Reading an antibody interface with PilN

The surface this antibody Fv covers on PilN, a fimbrial assembly protein from Candidatus Electrothrix marina, takes in a helix, the loop after it, and nearby strand and loop residues. Nothing here is measured: the structures are models, and every effect on binding is predicted from them.

Target: MPTSLDLHVTRLIVDQDSVELTGTTDAFKNVNTIKSLLAESDRYADVNIVSATNGKEGEGIRFEIKLQLAGAEGENP

Starting design: VH: QVQLQQSGAELVKPGASVKLSCKASGYTSRNQRFYWVKQRPGQGLEWIGEILLADGKTNFNEKFKSKATLTVDKSSSTAYMQLSSLTSEDSAVYYCTRRYALKYWGQGTLVTVSA VL: DIQMTQSPASLSVSVGETVTITCRASENIDYLLAWYQQKQGKSPQLLVYATDVLADGVPSRFSGSGSGTQYSLKINSLQSEDFGSYYCQHTKGTPRTFGGGTKLEIK

Here is the predicted structure of the unmutated complex.
């Protein structure tokens, strides 16, 4: 994880096969960096940016990322 | 560390089919995909497609959708690519890779289509 | 399909020089761009992903930058082991198209 990445998680919803991650950051580039770092890990089958929009004054960029899991596995982390 | 071992070189005639294999060893995850890449001699890289280890679902470059069939064997962590109706345009090195940003590459399999 | 136009196609340079290779996408790829190095007779190796994140073990003389449709790979103070071919690739969608490549040769 880059040490300079501005990331504020505001919501995490965990389902059986997916995780929805909502947060804010100070630049659109950071949303794509977060996506790439998560996708490069071996923990998720898919990582998709659902939305990234300018927030109201002072909020920065609001984003939502959906993480997909491939169901039950035999691999032990 | 992940290693990808690909099957050996193939010399085949036009019109035939060939099935290439790519075995992953080391630490693996069913949430990851195998990717396939083509490189003709002296030319660049072409992305063929991908297959998810867990369920065998695929996405293809449309250029290759009728040429390549992708399958996996979950128990052995082995991916397969069958190339059909071979022509001289299919003569190339074929790589398998893993990870979103194609971090792990096999050694490549040379396919030569010759009358 | 998103097309990737890479330039230059080839470049002849000396050890110690600084080079920049560019890659242009036919549409916005939102920083979702990777760079690969391929030495003669070898498999490609990942150098950079997400525009500017260095892959593990890649020397700091490599750096990536860009936004929107225009991206660059910079190699400071070339070493003899840096000669070979370089490819960009977008990772925004399917197909994950490669650029045409840049052959970096010793002068």
């Amino acid at each position: 994880m880059p040490t300079s990445l501005d990331l504020h998680v505001t919501r995490l919803i965990v389902d059986q096969d997916s995780v929805e991650l909502t947060g804010t950051t100070d630049a659109f580039k950071n949303v794509n960096t977060i996506k790439s770092l998560l996708a490069e890990s071996d923990r998720y089958a898919d990582v998709n940016i659902v939305s990234a929009t300018n927030g109201k004054e002072g909020e920065g960029i609001r984003f939502e990322i959906k993480l997909q899991l491939a169901g039950a596995e035999g691999e032990n982390p | 560390q992940v290693q990808l071992q690909q099957s050996g070189a193939e010399l085949v005639k036009p019109g035939a089919s060939v099935k290439l294999s790519c075995k992953a060893s080391g630490y693996t995850s069913r949430n990851q995909r195998f990717y396939w890449v083509k490189q003709r001699p002296g030319q660049g890289l072409e992305w063929i497609g991908e297959i998810l280890l867990a369920d065998g679902k695929t996405n293809f470059n449309e250029k290759f959708k009728s040429k390549a069939t992708l399958t996996v064997d979950k128990s052995s962590s082995t991916a397969y690519m069958q190339l059909s109706s071979l022509t001289s345009e299919d003569s190339a090195v074929y790589y398998c890779t893993r990870r979103y940003a194609l971090k792990y590459w096999g050694q490549g399999t040379l396919v030569t289509v010759s009358a | 399909d998103i097309q990737m136009t890479q330039s230059p196609a080839s470049l002849s340079v000396s050890v110690g020089e600084t080079v920049t290779i560019t890659c242009r996408a036919s549409e916005n790829i939102d920083y979702l761009l990777a760079w690969y190095q391929q030495k003669q007779g070898k498999s490609p190796q990942l150098l950079v992903y997400a525009t500017d994140v260095l892959a593990d073990g890649v020397p700091s003389r490599f750096s990536g930058s860009g936004s929107g449709t225009q991206y660059s790979l910079k190699i400071n103070s070339l070493q003899s082991e840096d000669f070979g071919s370089y490819y960009c690739q977008h990772t925004k969608g399917t197909p994950r198209t490669f650029g045409g490549g840049t052959k970096l040769e010793i002068k």

Numbering runs sequentially along each chain, not by an antibody scheme. Binder residues are marked heavy or light. Each trial is compared with the working design, the best so far.

1. Q: Heavy R30 hydrogen-bonds to the backbone of target A70 and G71 and lies against A72 and E73; heavy Y100 rests on target A39. Is binding diminished by heavy R to K at position 30 with heavy Y to F at position 100? A: Yes, predicted binding falls. The variant cannot be placed reliably, so the contacts offer no explanation.

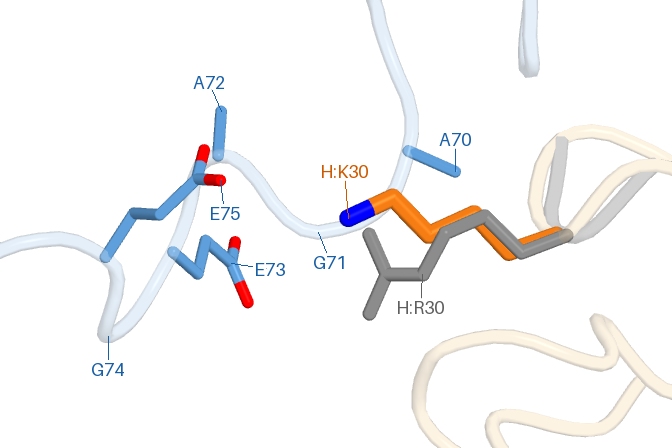
Heavy R to K at position 30 near target A70, G71 and E73, with the old side chain gray, the new orange and target residues blue. Throughout, dashed lines are the polar contacts of just the one model drawn; some don't hold up in repeat predictions, and the text doesn't count them.

2. Q: Heavy A54 grazes target A70, and the backbone of light D30 hydrogen-bonds to target N32. How does heavy A to W at position 54, with light D to Y at position 30, alter recognition? A: Predicted recognition worsens. No dependable arrangement emerges; either bulky ring might be hard to accommodate.

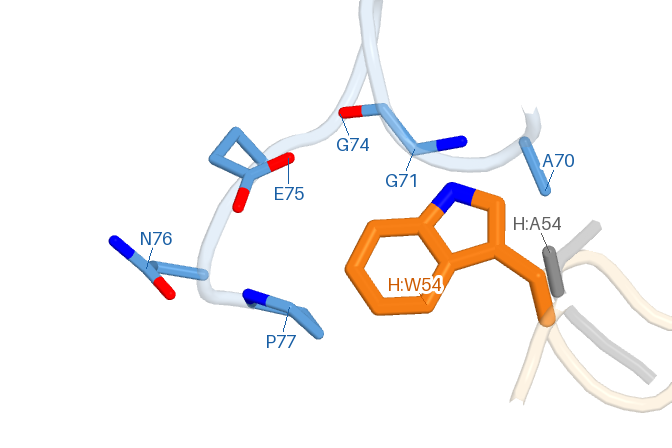
Heavy A to W at position 54 near target A70 and G71.

3. Q: Heavy R99 salt-bridges target E40, bonds to its backbone and touches D42; light L32 lies against target K35. True or false: heavy R to K at position 99, with light L to Y at position 32, changes binding very little. A: False; predicted binding improves, and both mutations are kept. Heavy K99 retains the backbone bond but salt-bridges target D42 instead. Light Y32 still meets target K35 and adds packing and a hydrogen bond with N32. Either could explain the gain.

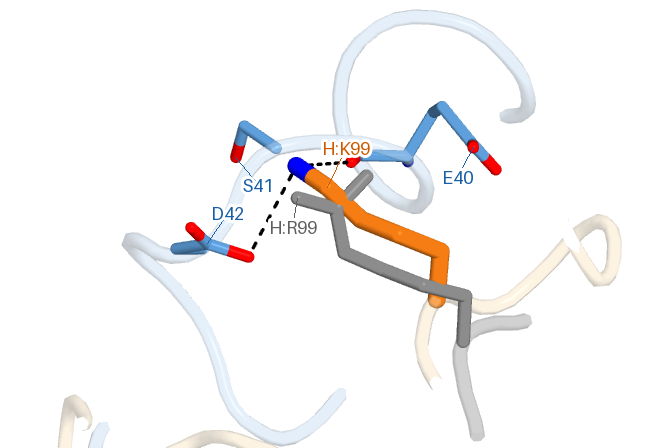
Heavy R to K at position 99 beside target E40 and D42.

4. Q: Heavy N31 hydrogen-bonds to the backbone of target R43 and A70 and nestles against R43, Y44 and A45; light D52 salt-bridges target K29. Is binding diminished by heavy N to E at position 31 with light D to F at position 52? A: Yes, sharply, in the prediction. The modelled placement is uncertain, though phenylalanine cannot form the salt bridge.

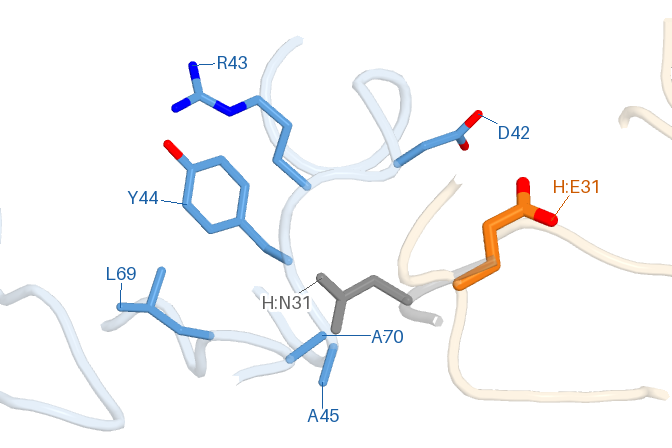
Heavy N to E at position 31 near target R43, Y44, A45 and A70.

5. Q: Light D52 pairs with target K29. How does light D to S at position 52, alone, alter recognition? A: Predicted recognition becomes far worse, with no trustworthy placement. Serine is small and polar but neutral, suggesting that the negative charge matters.

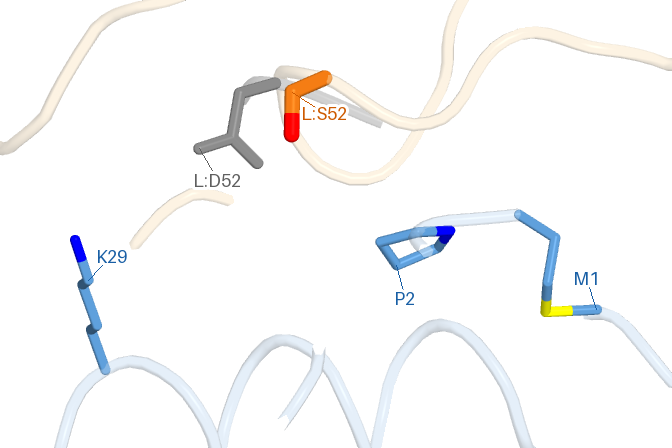
Light D to S at position 52 near target K29.

6. Q: Light D52 salt-bridges target K29, while light L54 has no consistent contact. True or false: light D to R at position 52, with light L to T at position 54, changes binding very little. A: False; predicted binding deteriorates greatly. The complex is too uncertain to interpret, but arginine would plausibly repel the target lysine.

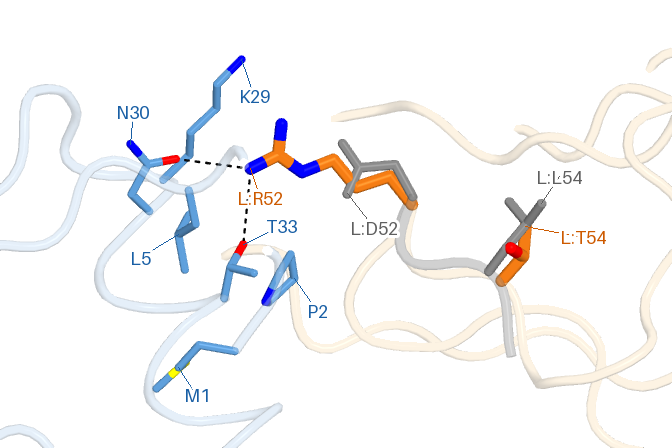
Light D to R at position 52 and L to T at position 54 near target K29 and T33.

7. Q: Heavy A101 and light D30 hydrogen-bond through their backbones to target E40 and N32, respectively. Is binding diminished by heavy A to S at position 101 with light D to E at position 30? A: No; predicted binding is enhanced, and both mutations carry forward. The backbone bonds persist, and the heavy S101 hydroxyl also bonds to target E40. That may explain the gain, although neither mutation is tested alone.

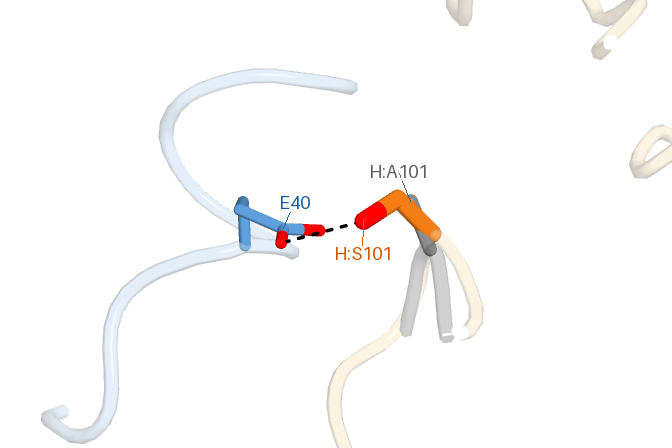
Heavy A to S at position 101 beside target E40.

8. Q: Heavy S101 hydrogen-bonds to target E40, and light Y31 lies against target K29 and N32. How does heavy S to V at position 101, with light Y to F at position 31, alter recognition? A: Predicted recognition worsens greatly. Heavy V101 only brushes target E40, and light F31 keeps K29 but loses N32. Either missing hydroxyl could matter, and a new salt bridge from heavy K103 to target E40 does not compensate.

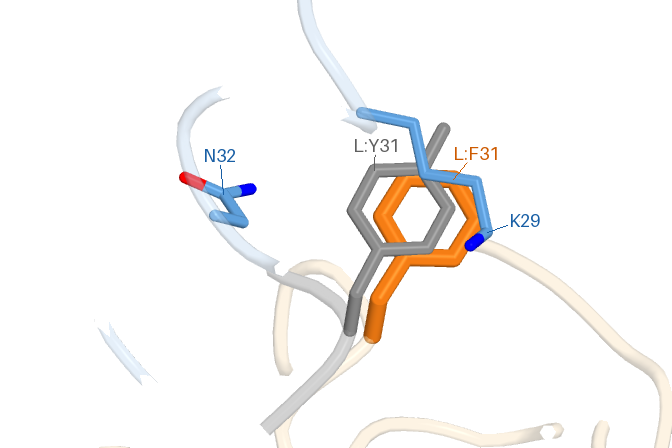
Light Y to F at position 31 beside target K29 and N32.

9. Q: Heavy N31 bonds to the backbone of target R43 and A70. True or false: heavy N to W at position 31 changes binding very little. A: False; predicted binding deteriorates. Tryptophan spreads over target R43, Y44, A45, L69 and A70 without those hydrogen bonds. Heavy R33 also loses its salt bridge to target D46, and heavy L52 leaves target A45, so the bulk probably disturbs its neighbours.

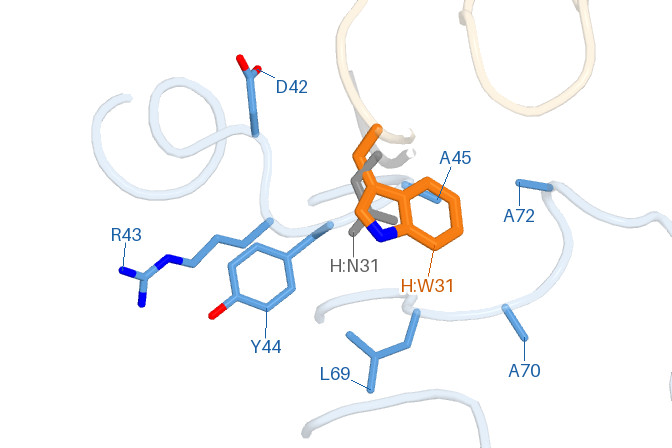
Heavy N to W at position 31 among target R43, Y44, A45, L69 and A70.

10. Q: Light V53 just reaches target T33. Is binding diminished by light V to L at position 53? A: No; predicted binding is enhanced, and leucine joins the working design. It contacts target M1, P2, T33 and L37, apparently filling a largely hydrophobic patch that valine is too short to cover. Light Y49 gives up target L37, while heavy Y100 gains target S36.

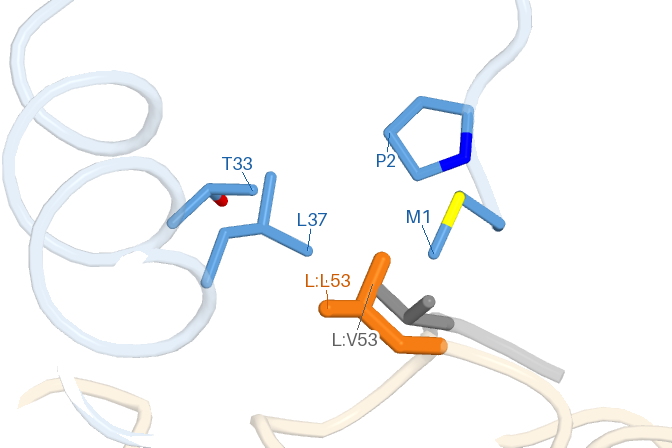
Light V to L at position 53 among target M1, P2, T33 and L37.

11. Q: Heavy Y27 has no lasting contact, and heavy S29 hydrogen-bonds to the backbone of target D42. How does heavy Y to K at position 27, with heavy S to Y at position 29, alter recognition? A: Predicted recognition worsens. Heavy K27 finds no steady partner, and heavy Y29 merely leans on target D42. The lost hydrogen bond is one possible cause.

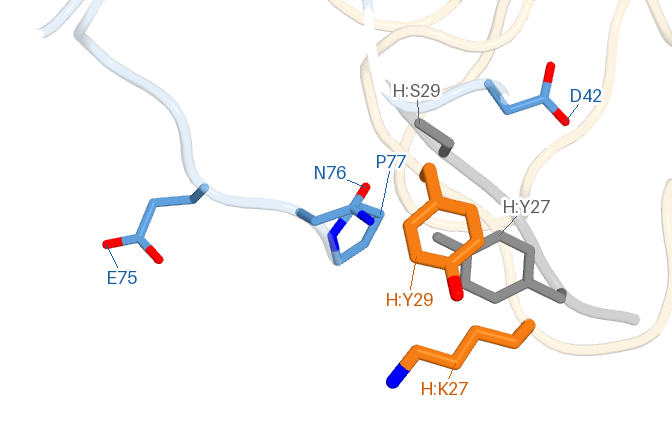
Heavy S to Y at position 29 and Y to K at position 27 near target D42 and E75.

12. Q: Heavy Y100 covers target S36 and A39; light Y31 covers target K29 and N32. True or false: heavy Y to T at position 100, with light Y to L at position 31, changes binding very little. A: False; predicted binding deteriorates severely. Heavy T100 trades its packing for a bond to the target A39 backbone, and light L31 retains only target K29. The smaller side chains probably cover the helix less well.

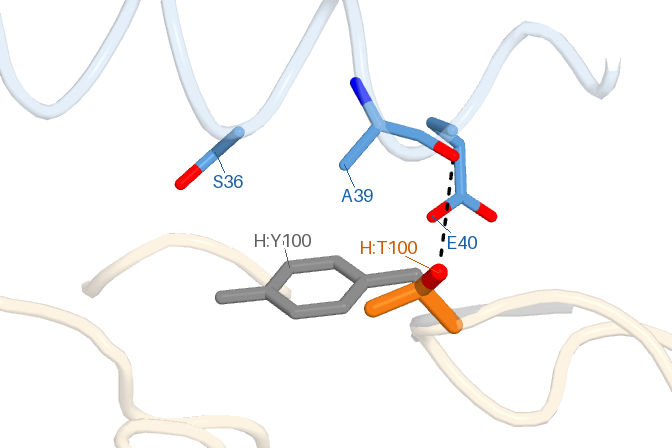
Heavy Y to T at position 100 beside target S36 and A39.

13. Q: Heavy S29 bonds to the target D42 backbone, and light D52 pairs with target K29. Is binding diminished by heavy S to P at position 29 with light D to S at position 52? A: Yes, the predicted loss is large. Proline touches target D42 without hydrogen bonding, and light S52 has no stable contact. Given trial 5, the serine alone could account for this.

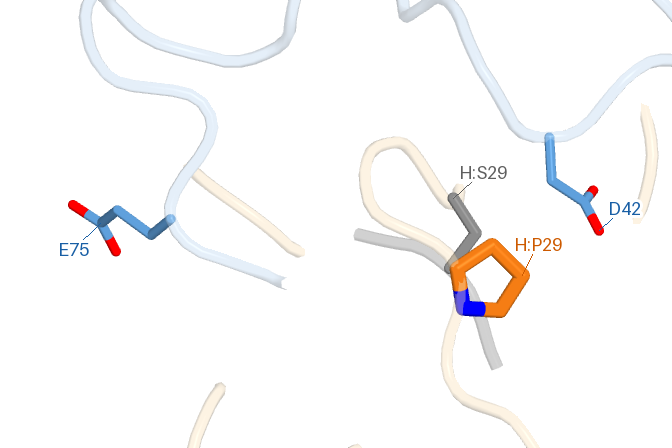
Heavy S to P at position 29 beside target D42.

14. Q: Heavy R30 now hydrogen-bonds to the backbone of target A70 and E73. How does heavy R to L at position 30 alter recognition? A: Predicted recognition is essentially unchanged, and arginine stays. Leucine only skims target A70, while heavy N31 and A54 settle against that residue. The arginine's bonds seem dispensable, or offset by this packing.

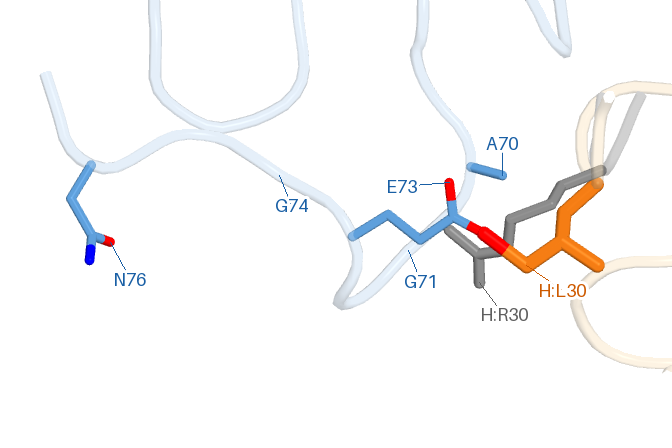
Heavy R to L at position 30 near target A70 and E73.

15. Q: Heavy A54 lightly touches target A70; light D52 salt-bridges target K29. True or false: heavy A to F at position 54, with light D to S at position 52, changes binding very little. A: False; predicted binding deteriorates steeply. Phenylalanine rests on target A70, but the broken salt bridge probably masks any effect of its own.

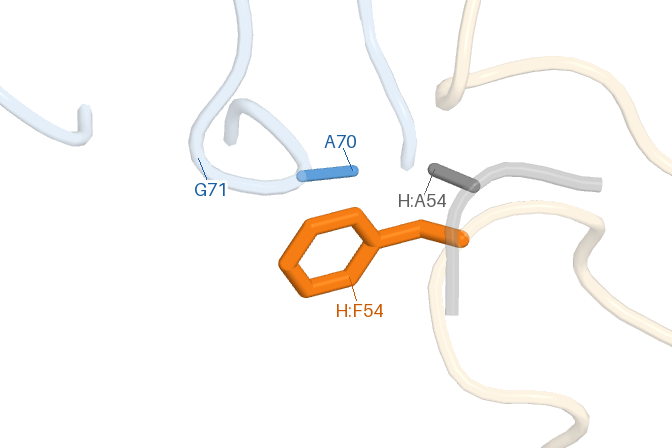
Heavy A to F at position 54 beside target A70.

16. Q: Heavy R33 salt-bridges target D46 and hydrogen-bonds to the A45 backbone. Is binding diminished by heavy R to S at position 33? A: Yes, predicted binding drops greatly. Serine makes no steady contact, presumably lacking both reach and charge. New hydrogen bonds from heavy Y27 and N31 to target D42 do not make up for it.

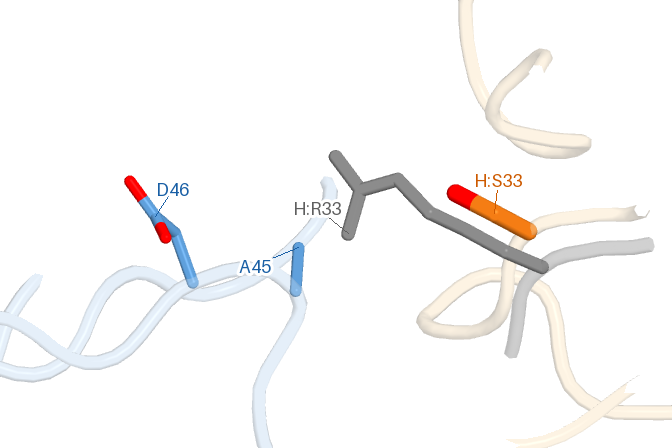
Heavy R to S at position 33 near target A45 and D46.

The best design comes from trial 10 and carries heavy K99 and S101 with light E30, Y32 and L53. It is predicted to bind far better than the start, with moderate confidence in the modelled interface.

Final design: VH: QVQLQQSGAELVKPGASVKLSCKASGYTSRNQRFYWVKQRPGQGLEWIGEILLADGKTNFNEKFKSKATLTVDKSSSTAYMQLSSLTSEDSAVYYCTRKYSLKYWGQGTLVTVSA VL: DIQMTQSPASLSVSVGETVTITCRASENIEYYLAWYQQKQGKSPQLLVYATDLLADGVPSRFSGSGSGTQYSLKINSLQSEDFGSYYCQHTKGTPRTFGGGTKLEIK

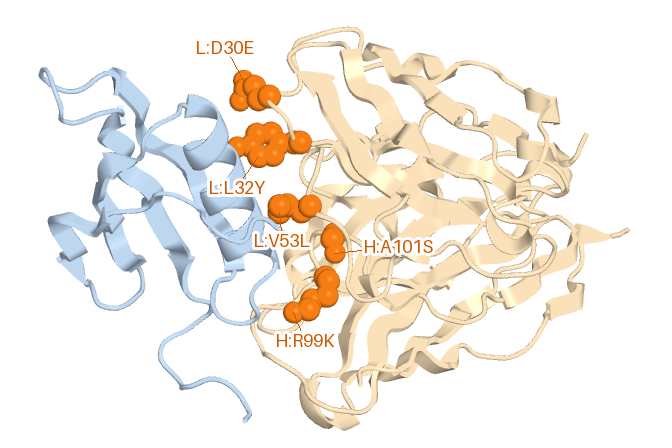
The final complex, with the target pale blue, the binder pale orange and side chains that differ from the start as orange spheres.

What does this target want? The predictions most clearly favor complementary charges: light D52 facing target K29, and heavy R33 facing target D46. Single mutations also support a compact, hydrogen-bonding asparagine at heavy 31 and a leucine at light 53, long enough to reach the patch around target P2 and L37.

On the less direct evidence of paired mutations, they favor tyrosines at light 31, light 32 and heavy 100 along the helix, and lysine at heavy 99 with serines at heavy 29 and 101 around target E40 and D42. Heavy 30 tolerates leucine. The predictions argue against removing either anchoring charge, crowding heavy 31, or trading hydrogen bonds in that loop for bulk.